# Supplementary Note: Sequence changes in a helical minibinder against the 3-isopropylmalate dehydratase small subunit

The target was the small subunit of 3-isopropylmalate dehydratase, an enzyme of leucine biosynthesis; the sequence used may be one domain of it. The binder was a 63-residue minibinder.

Target sequence: MPKVHVFGRDHINTDEIIPARHLTTDVEAELAKFAMEDYDKDFVRRVESGDIVVAGADFGCGSSREHAVWALRGAGVGAVIAPNFARIFYRNAINNGFLALECERVTQAFQDGDEADLDLQGGTITNKRTGEALTFVPVPQFALDVQKAGGWLEYMREQEQRNALQEAGA

Starting binder sequence: MTEEQRERILKIIEYFSALGETLMQLFRRAVERGESEEKVRALLRQLKMLSEKFVESVEEVLQ

Each effect below rests on how a structure prediction model scored the interface; the structures were computed too, and nothing was measured.

The site combined target helices carrying Tyr90, Arg91, Ile94, Asn95, Phe142, Ala143, Trp152 and Met156 with a loop of Val137, Pro138, Val139 and Pro140. Strand residue Glu102 lay nearby. Binder helix 1 supplied most contacts. Its Lys11 paired with target Glu102 and hydrogen-bonded to Tyr90, as did Glu14, while Tyr15, Phe16 and Leu19 covered Ile94, Ala143, Phe142 and Trp152. From binder helix 2, Met49, Leu50 and Lys53 reached Phe142, Trp152, Met156 and Gln159.

## 1. p.Arg8Tyr

The first design carried the mutation p.Arg8Tyr, near the start of helix 1. Predicted binding was unchanged, and the starting design remained the running best. Arg8 had packed against target Pro138; Tyr8 covered both Pro138 and Pro140. Losing the positive charge probably mattered little because Arg8 had no polar partner on the target.

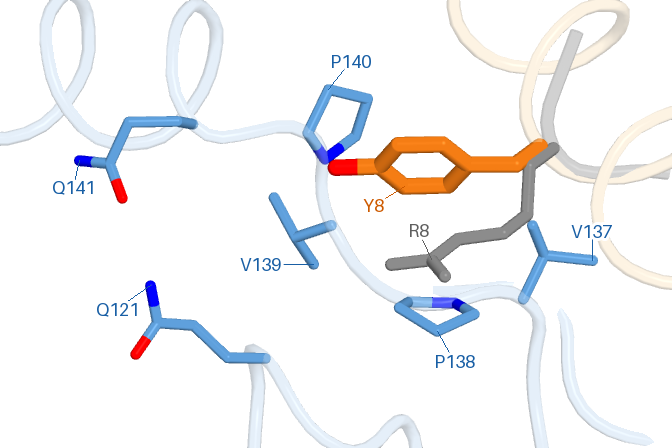
Close-up of p.Arg8Tyr, with the old side chain gray, the new one orange and target residues, including Val137, Pro138 and Pro140, blue. Dashes in these pictures mark polar contacts in a single prediction; the discussion ignores those that don't recur across predictions.

## 2. p.Glu21Tyr

In p.Glu21Tyr, a helix 1 residue facing target Arg91 was replaced. Computed binding stayed level, so the starting design was kept. Glu21 had formed a salt bridge with Arg91, whereas Tyr21 packed against the same residue. Contact with the broad aromatic ring may have made up for the lost charge pairing.

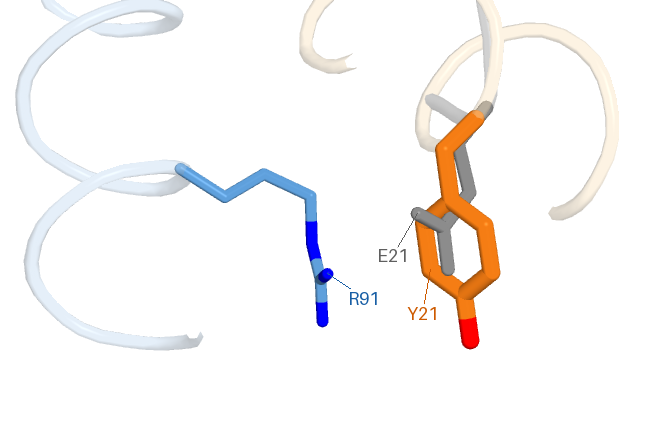
Close-up of p.Glu21Tyr beside target Arg91.

## 3. p.Ala18Arg, p.Leu26Phe and p.Leu50Gln

This design combined p.Ala18Arg and p.Leu26Phe in helix 1 with p.Leu50Gln in helix 2. Predicted binding was reduced, and the starting design was retained. Ala18 had sat against target Arg91 and Ile94; Arg18 kept both contacts but also met Arg87, another positive charge. Phe26 gained contact with Leu153, where Leu26 had none. Gln50 held on to Trp152 but lost Phe142, and the unmutated Glu14 lost its hydrogen bond to Tyr90. Charge repulsion at position 18 may have contributed, but the three mutations were not separated.

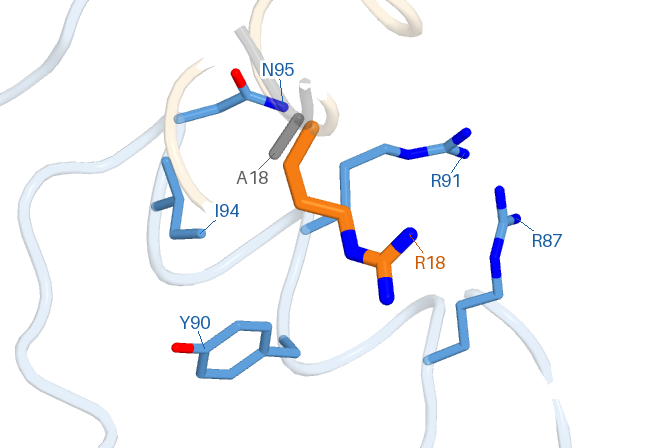
Close-up of p.Ala18Arg, with target Arg87, Tyr90, Arg91, Ile94 and Asn95.

## 4. p.Glu21Ile, p.Thr22Asn and p.Leu47Phe

Here p.Glu21Ile and p.Thr22Asn, neighbours in helix 1, were joined by p.Leu47Phe in helix 2. Predicted binding was improved, and all three mutations were carried forward in a new running best. Ile21 packed on target Arg91 in place of the Glu21 salt bridge. Asn22 preserved the packing and hydrogen bond that Thr22 had made with Asn95. Neither Leu47 nor Phe47 had a steady target contact. These contacts do not explain the gain, and it cannot be assigned to any one mutation.

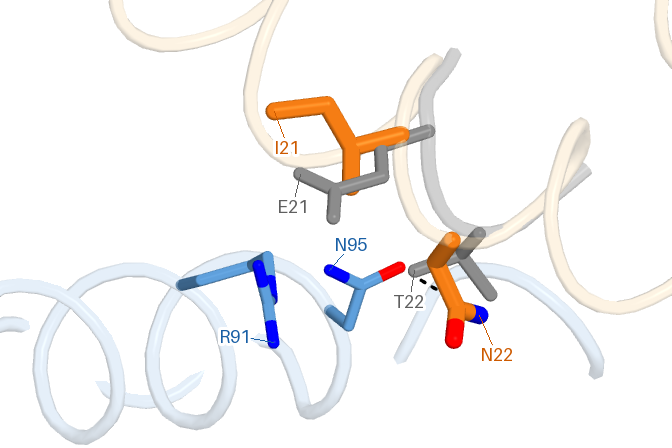
Close-up of p.Glu21Ile and p.Thr22Asn, with target Arg91 and Asn95.

## 5. p.Tyr15Phe

The mutation p.Tyr15Phe removed a hydroxyl group from the middle of helix 1. Computed binding did not shift, and Tyr15 was kept. Tyr15 had packed on target Ile94, Pro140 and Ala143. Phe15 retained Ile94 and Ala143, lost Pro140, and touched Phe142 and Val146 instead. The likely reason for the tie is that both side chains offer a large aromatic ring to a mostly nonpolar surface.

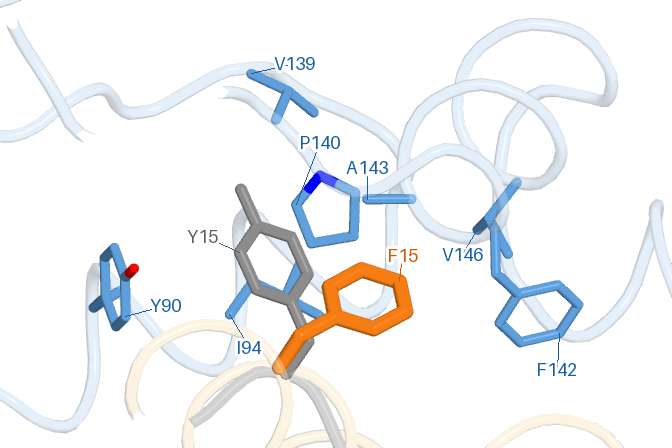
Close-up of p.Tyr15Phe, with target Ile94, Pro140, Phe142, Ala143 and Val146 among the residues drawn.

## 6. p.Glu7His

Position 7, near the beginning of helix 1, was altered by p.Glu7His. Predicted binding was unchanged, leaving the running best as it was. Both Glu7 and His7 only grazed target Val137. With so little contact to alter, the change of charge probably had little influence.

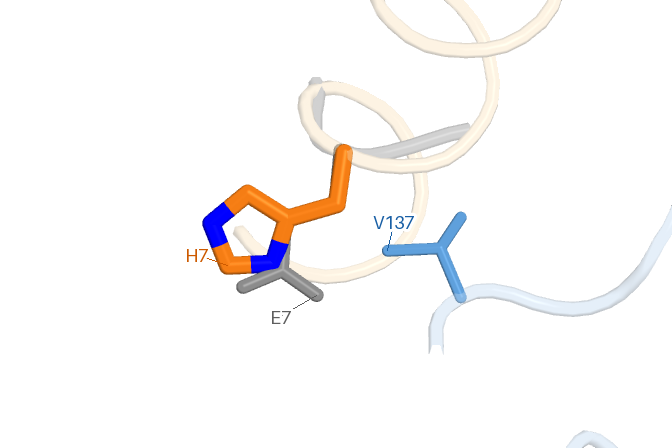
Close-up of p.Glu7His beside target Val137.

## 7. p.Ala18Gln

The design p.Ala18Gln tested a longer, uncharged polar side chain at position 18. It left computed binding unchanged, and Ala18 stayed in the running best. Ala18 had packed on target Arg91 and Ile94, with its backbone hydrogen-bonded to Asn95. Gln18 kept all of this, added packing on Tyr90 and formed a hydrogen bond to Arg91. The additional contacts brought no predicted benefit, and the structure does not show why.

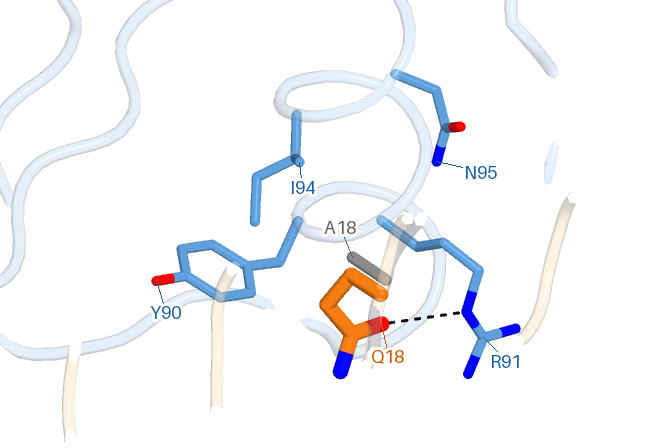
Close-up of p.Ala18Gln, with target Tyr90, Arg91, Ile94 and Asn95.

## 8. p.Ile12Phe, p.Ala18Ile and p.Leu19Gln

Three helix 1 mutations were made together: p.Ile12Phe, p.Ala18Ile and p.Leu19Gln. Predicted binding was greatly reduced, and none was carried forward. Phe12 still packed on target Pro140, as Ile12 had. Ile18 added Tyr90 to its packing, but the backbone hydrogen bond to Asn95 disappeared. Leu19 had packed on Ile94, Asn95, Phe142 and Trp152; Gln19 was left with a hydrogen bond to the backbone of Ile94. Ile21 also lost Arg91. Loss of the nonpolar contacts at position 19 is a plausible contributor, though the design did not isolate it.

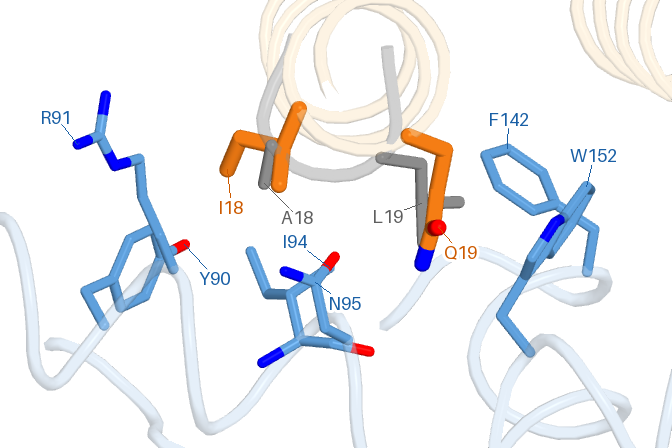
Close-up of p.Ala18Ile and p.Leu19Gln, with target Tyr90, Arg91, Ile94, Asn95, Phe142 and Trp152.

## 9. p.Leu50Glu

A single helix 2 mutation, p.Leu50Glu, put a negative charge at a nonpolar contact point. Computed binding went down sharply, so Leu50 was retained. Leu50 had packed on target Phe142 and Trp152. Glu50 left both and instead packed on and hydrogen-bonded to Tyr155. Contacts shifted along helix 1 too: Lys11 lost Pro140, and Ala18 lost Arg91 and its backbone hydrogen bond to Asn95, while Arg8, Ile12 and Tyr15 gained Val137, Phe142 and Val139, respectively. The probable cause is that a charged side chain poorly replaces a nonpolar one between two aromatic residues.

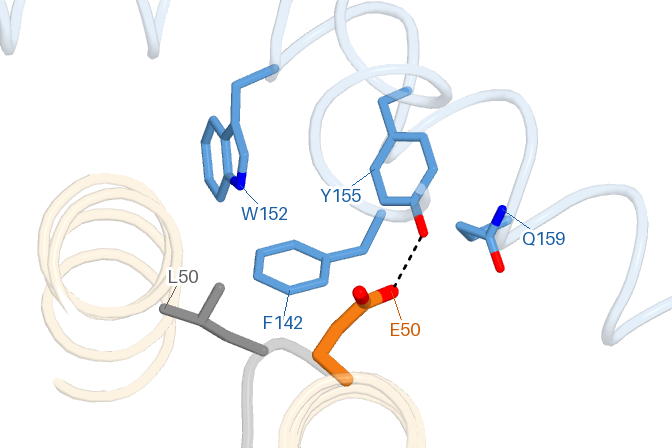
Close-up of p.Leu50Glu, with target Phe142, Trp152, Tyr155 and Gln159.

## 10. p.Lys53Arg

With p.Lys53Arg, one positively charged helix 2 residue replaced another. Predicted binding was unchanged, and Lys53 was kept. Lys53 had packed on target Phe142; Arg53 gave up that contact for hydrogen bonds to Tyr155 and Gln159. The new polar contacts may simply have offset the lost packing.

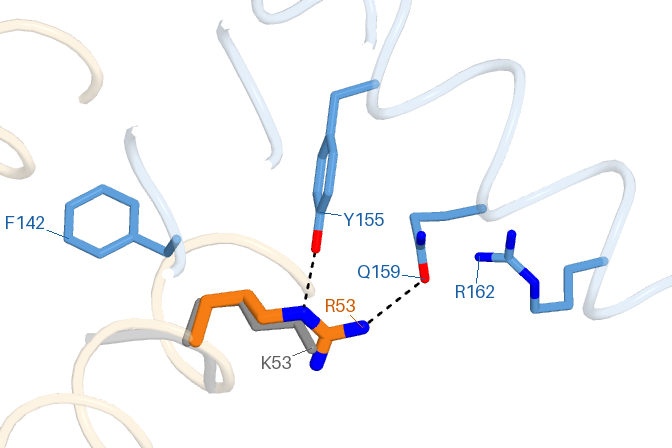
Close-up of p.Lys53Arg, with target Phe142, Tyr155, Gln159 and Arg162.

## 11. p.Leu19Tyr

The mutation p.Leu19Tyr placed an aromatic residue in the centre of the helix 1 contact surface. Predicted binding was improved, and Tyr19 was carried forward in a new running best. Leu19 had packed on target Ile94, Asn95, Phe142 and Trp152. Tyr19 kept all four and added Val146. Its larger ring probably filled this largely nonpolar area more fully.

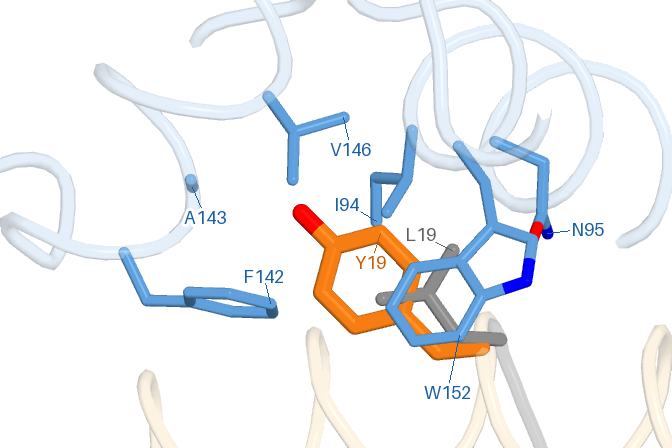
Close-up of p.Leu19Tyr, with target Ile94, Asn95, Phe142, Ala143, Val146 and Trp152.

## 12. p.Tyr15Ser, p.Phe16His and p.Leu23Gly

This design brought together p.Tyr15Ser, p.Phe16His and p.Leu23Gly, all in helix 1. Computed binding went down by a large margin, and the running best was unaltered. Previously, Tyr15 had packed on target Ile94, Pro140 and Ala143, Phe16 had packed on Phe142, and Leu23 had only brushed Trp152. The variant's placement on the target was too uncertain for its new contacts to be described. Removing large nonpolar surface probably weakened the interface, but the share of each mutation is unknown.

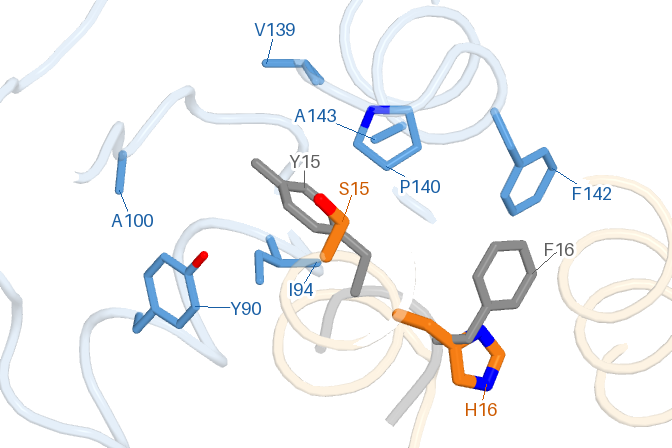
Close-up of p.Tyr15Ser and p.Phe16His, with the variant laid onto the earlier design's pose and target Ile94, Pro140, Phe142 and Ala143 among the residues drawn.

## 13. p.Glu7Leu, p.Ala18His and p.Ile21Phe

Helix 1 was mutated at three positions, giving p.Glu7Leu, p.Ala18His and p.Ile21Phe. Predicted binding was reduced, and the three original residues were kept. Leu7 packed on target Val137 just as Glu7 had, and Phe21 stayed on Arg91 like Ile21. His18 preserved the Ala18 contacts and added a hydrogen bond to Arg91. Elsewhere, Tyr15 gained Val139 while Lys11 lost Pro140. These small shifts do not account clearly for the decline, nor do they single out a mutation.

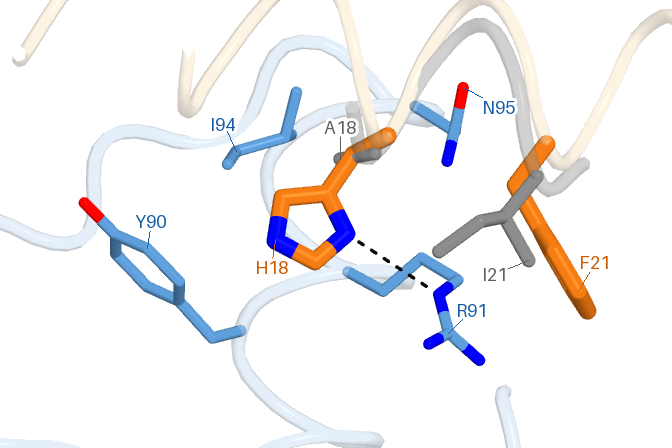
Close-up of p.Ala18His and p.Ile21Phe, with target Tyr90, Arg91, Ile94 and Asn95.

## 14. p.Phe16Tyr, p.Ala18Met and p.Ile21Tyr

The mutations p.Phe16Tyr, p.Ala18Met and p.Ile21Tyr were introduced together in helix 1. Computed binding went down, and the running best was again retained. Tyr16 still packed on target Phe142, and Tyr21 on Arg91, matching the residues they replaced. Met18 kept the contacts of Ala18, including the backbone hydrogen bond to Asn95, and added Tyr90. Because no listed contact was lost, the interface offers no explanation for the result.

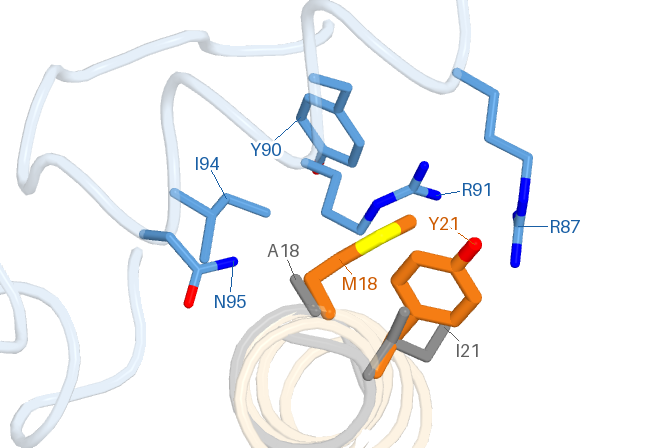
Close-up of p.Ala18Met and p.Ile21Tyr, with target Arg87, Tyr90, Arg91, Ile94 and Asn95.

## 15. p.Gln46Phe

In p.Gln46Phe, a polar helix 2 residue gave way to an aromatic one. Predicted binding was improved, and Phe46 joined the running best. Gln46 had packed on target Met156 and hydrogen-bonded to Trp152. Phe46 lost that hydrogen bond but kept Met156 and added packing on Glu160. Nearby, Leu50 gained Phe142, while Arg45 lost a salt bridge with Glu160. Greater nonpolar contact around Met156 may have outweighed the lost polar interactions.

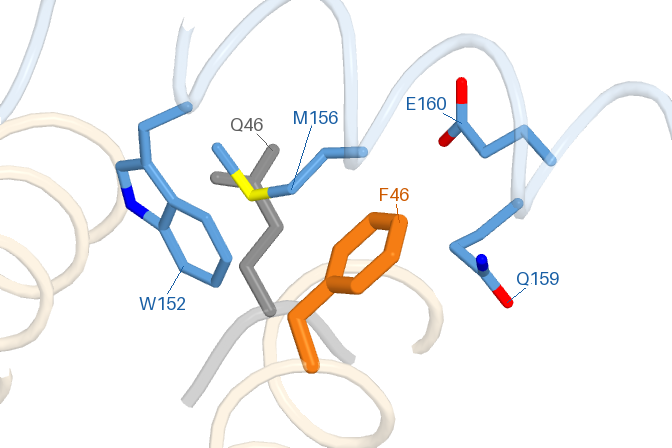
Close-up of p.Gln46Phe, with target Trp152, Met156, Gln159 and Glu160.

## 16. p.Glu7Gln

The mutation p.Glu7Gln replaced a charged side chain with a neutral one of similar size. Predicted binding was unchanged, so Glu7 was kept. Both residues made only marginal contact with target Val137. The negative charge therefore appeared dispensable here.

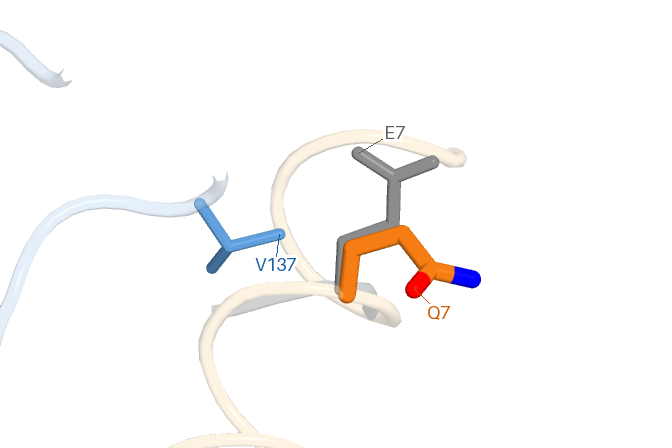
Close-up of p.Glu7Gln beside target Val137.

## Overall best design

The best design was the running best from design 15, carrying p.Leu19Tyr, p.Glu21Ile, p.Thr22Asn, p.Gln46Phe and p.Leu47Phe. Its predicted binding was far better than that of the starting design.

Final binder sequence: MTEEQRERILKIIEYFSAYGINLMQLFRRAVERGESEEKVRALLRFFKMLSEKFVESVEEVLQ

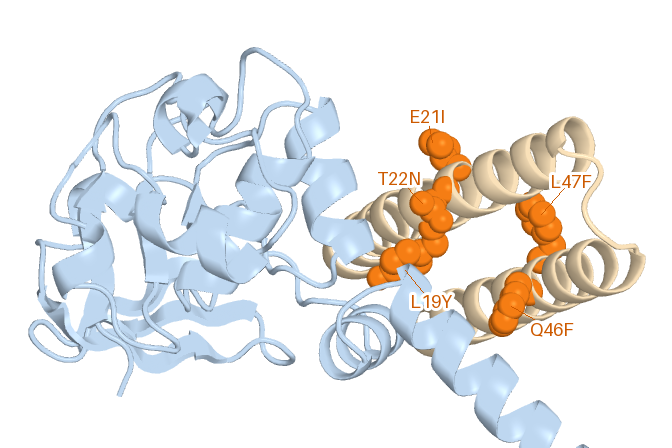
The whole final complex, with the target pale blue, the binder pale orange and the side chains that differ from the start shown as orange spheres.

## What this target wants from a binder

The predictions favored a nonpolar, partly aromatic surface against target Ile94, Phe142, Trp152 and Met156. Position 19 favored Tyr over Leu, and position 46 favored Phe over Gln; both gains came from single mutations. Position 50 called for a nonpolar residue such as Leu: Glu alone was strongly unfavorable, and Gln appeared in a weaker combination. Position 15 accepted Tyr or Phe. Phe16 was best left in place, although its replacements were tested only in combinations.

At position 18, small Ala was sufficient. Gln was neutral, while Arg, Ile, His and Met occurred only in weaker combinations, so their individual costs remain uncertain. Position 21 did not need its original negative charge. The benefit of Ile21, Asn22 and Phe47 was seen only when they came together.

At the polar edge, Lys11 matched target Glu102 and Tyr90, and Glu14 also bonded to Tyr90; neither was mutated, so their importance was inferred from contacts alone. Position 53 accepted either Lys or Arg, and positions 7 and 8 tolerated the single changes tested. Overall, the predictions favored keeping charged or polar side chains out of the Phe142–Trp152 area and not assuming that an extra contact would improve binding.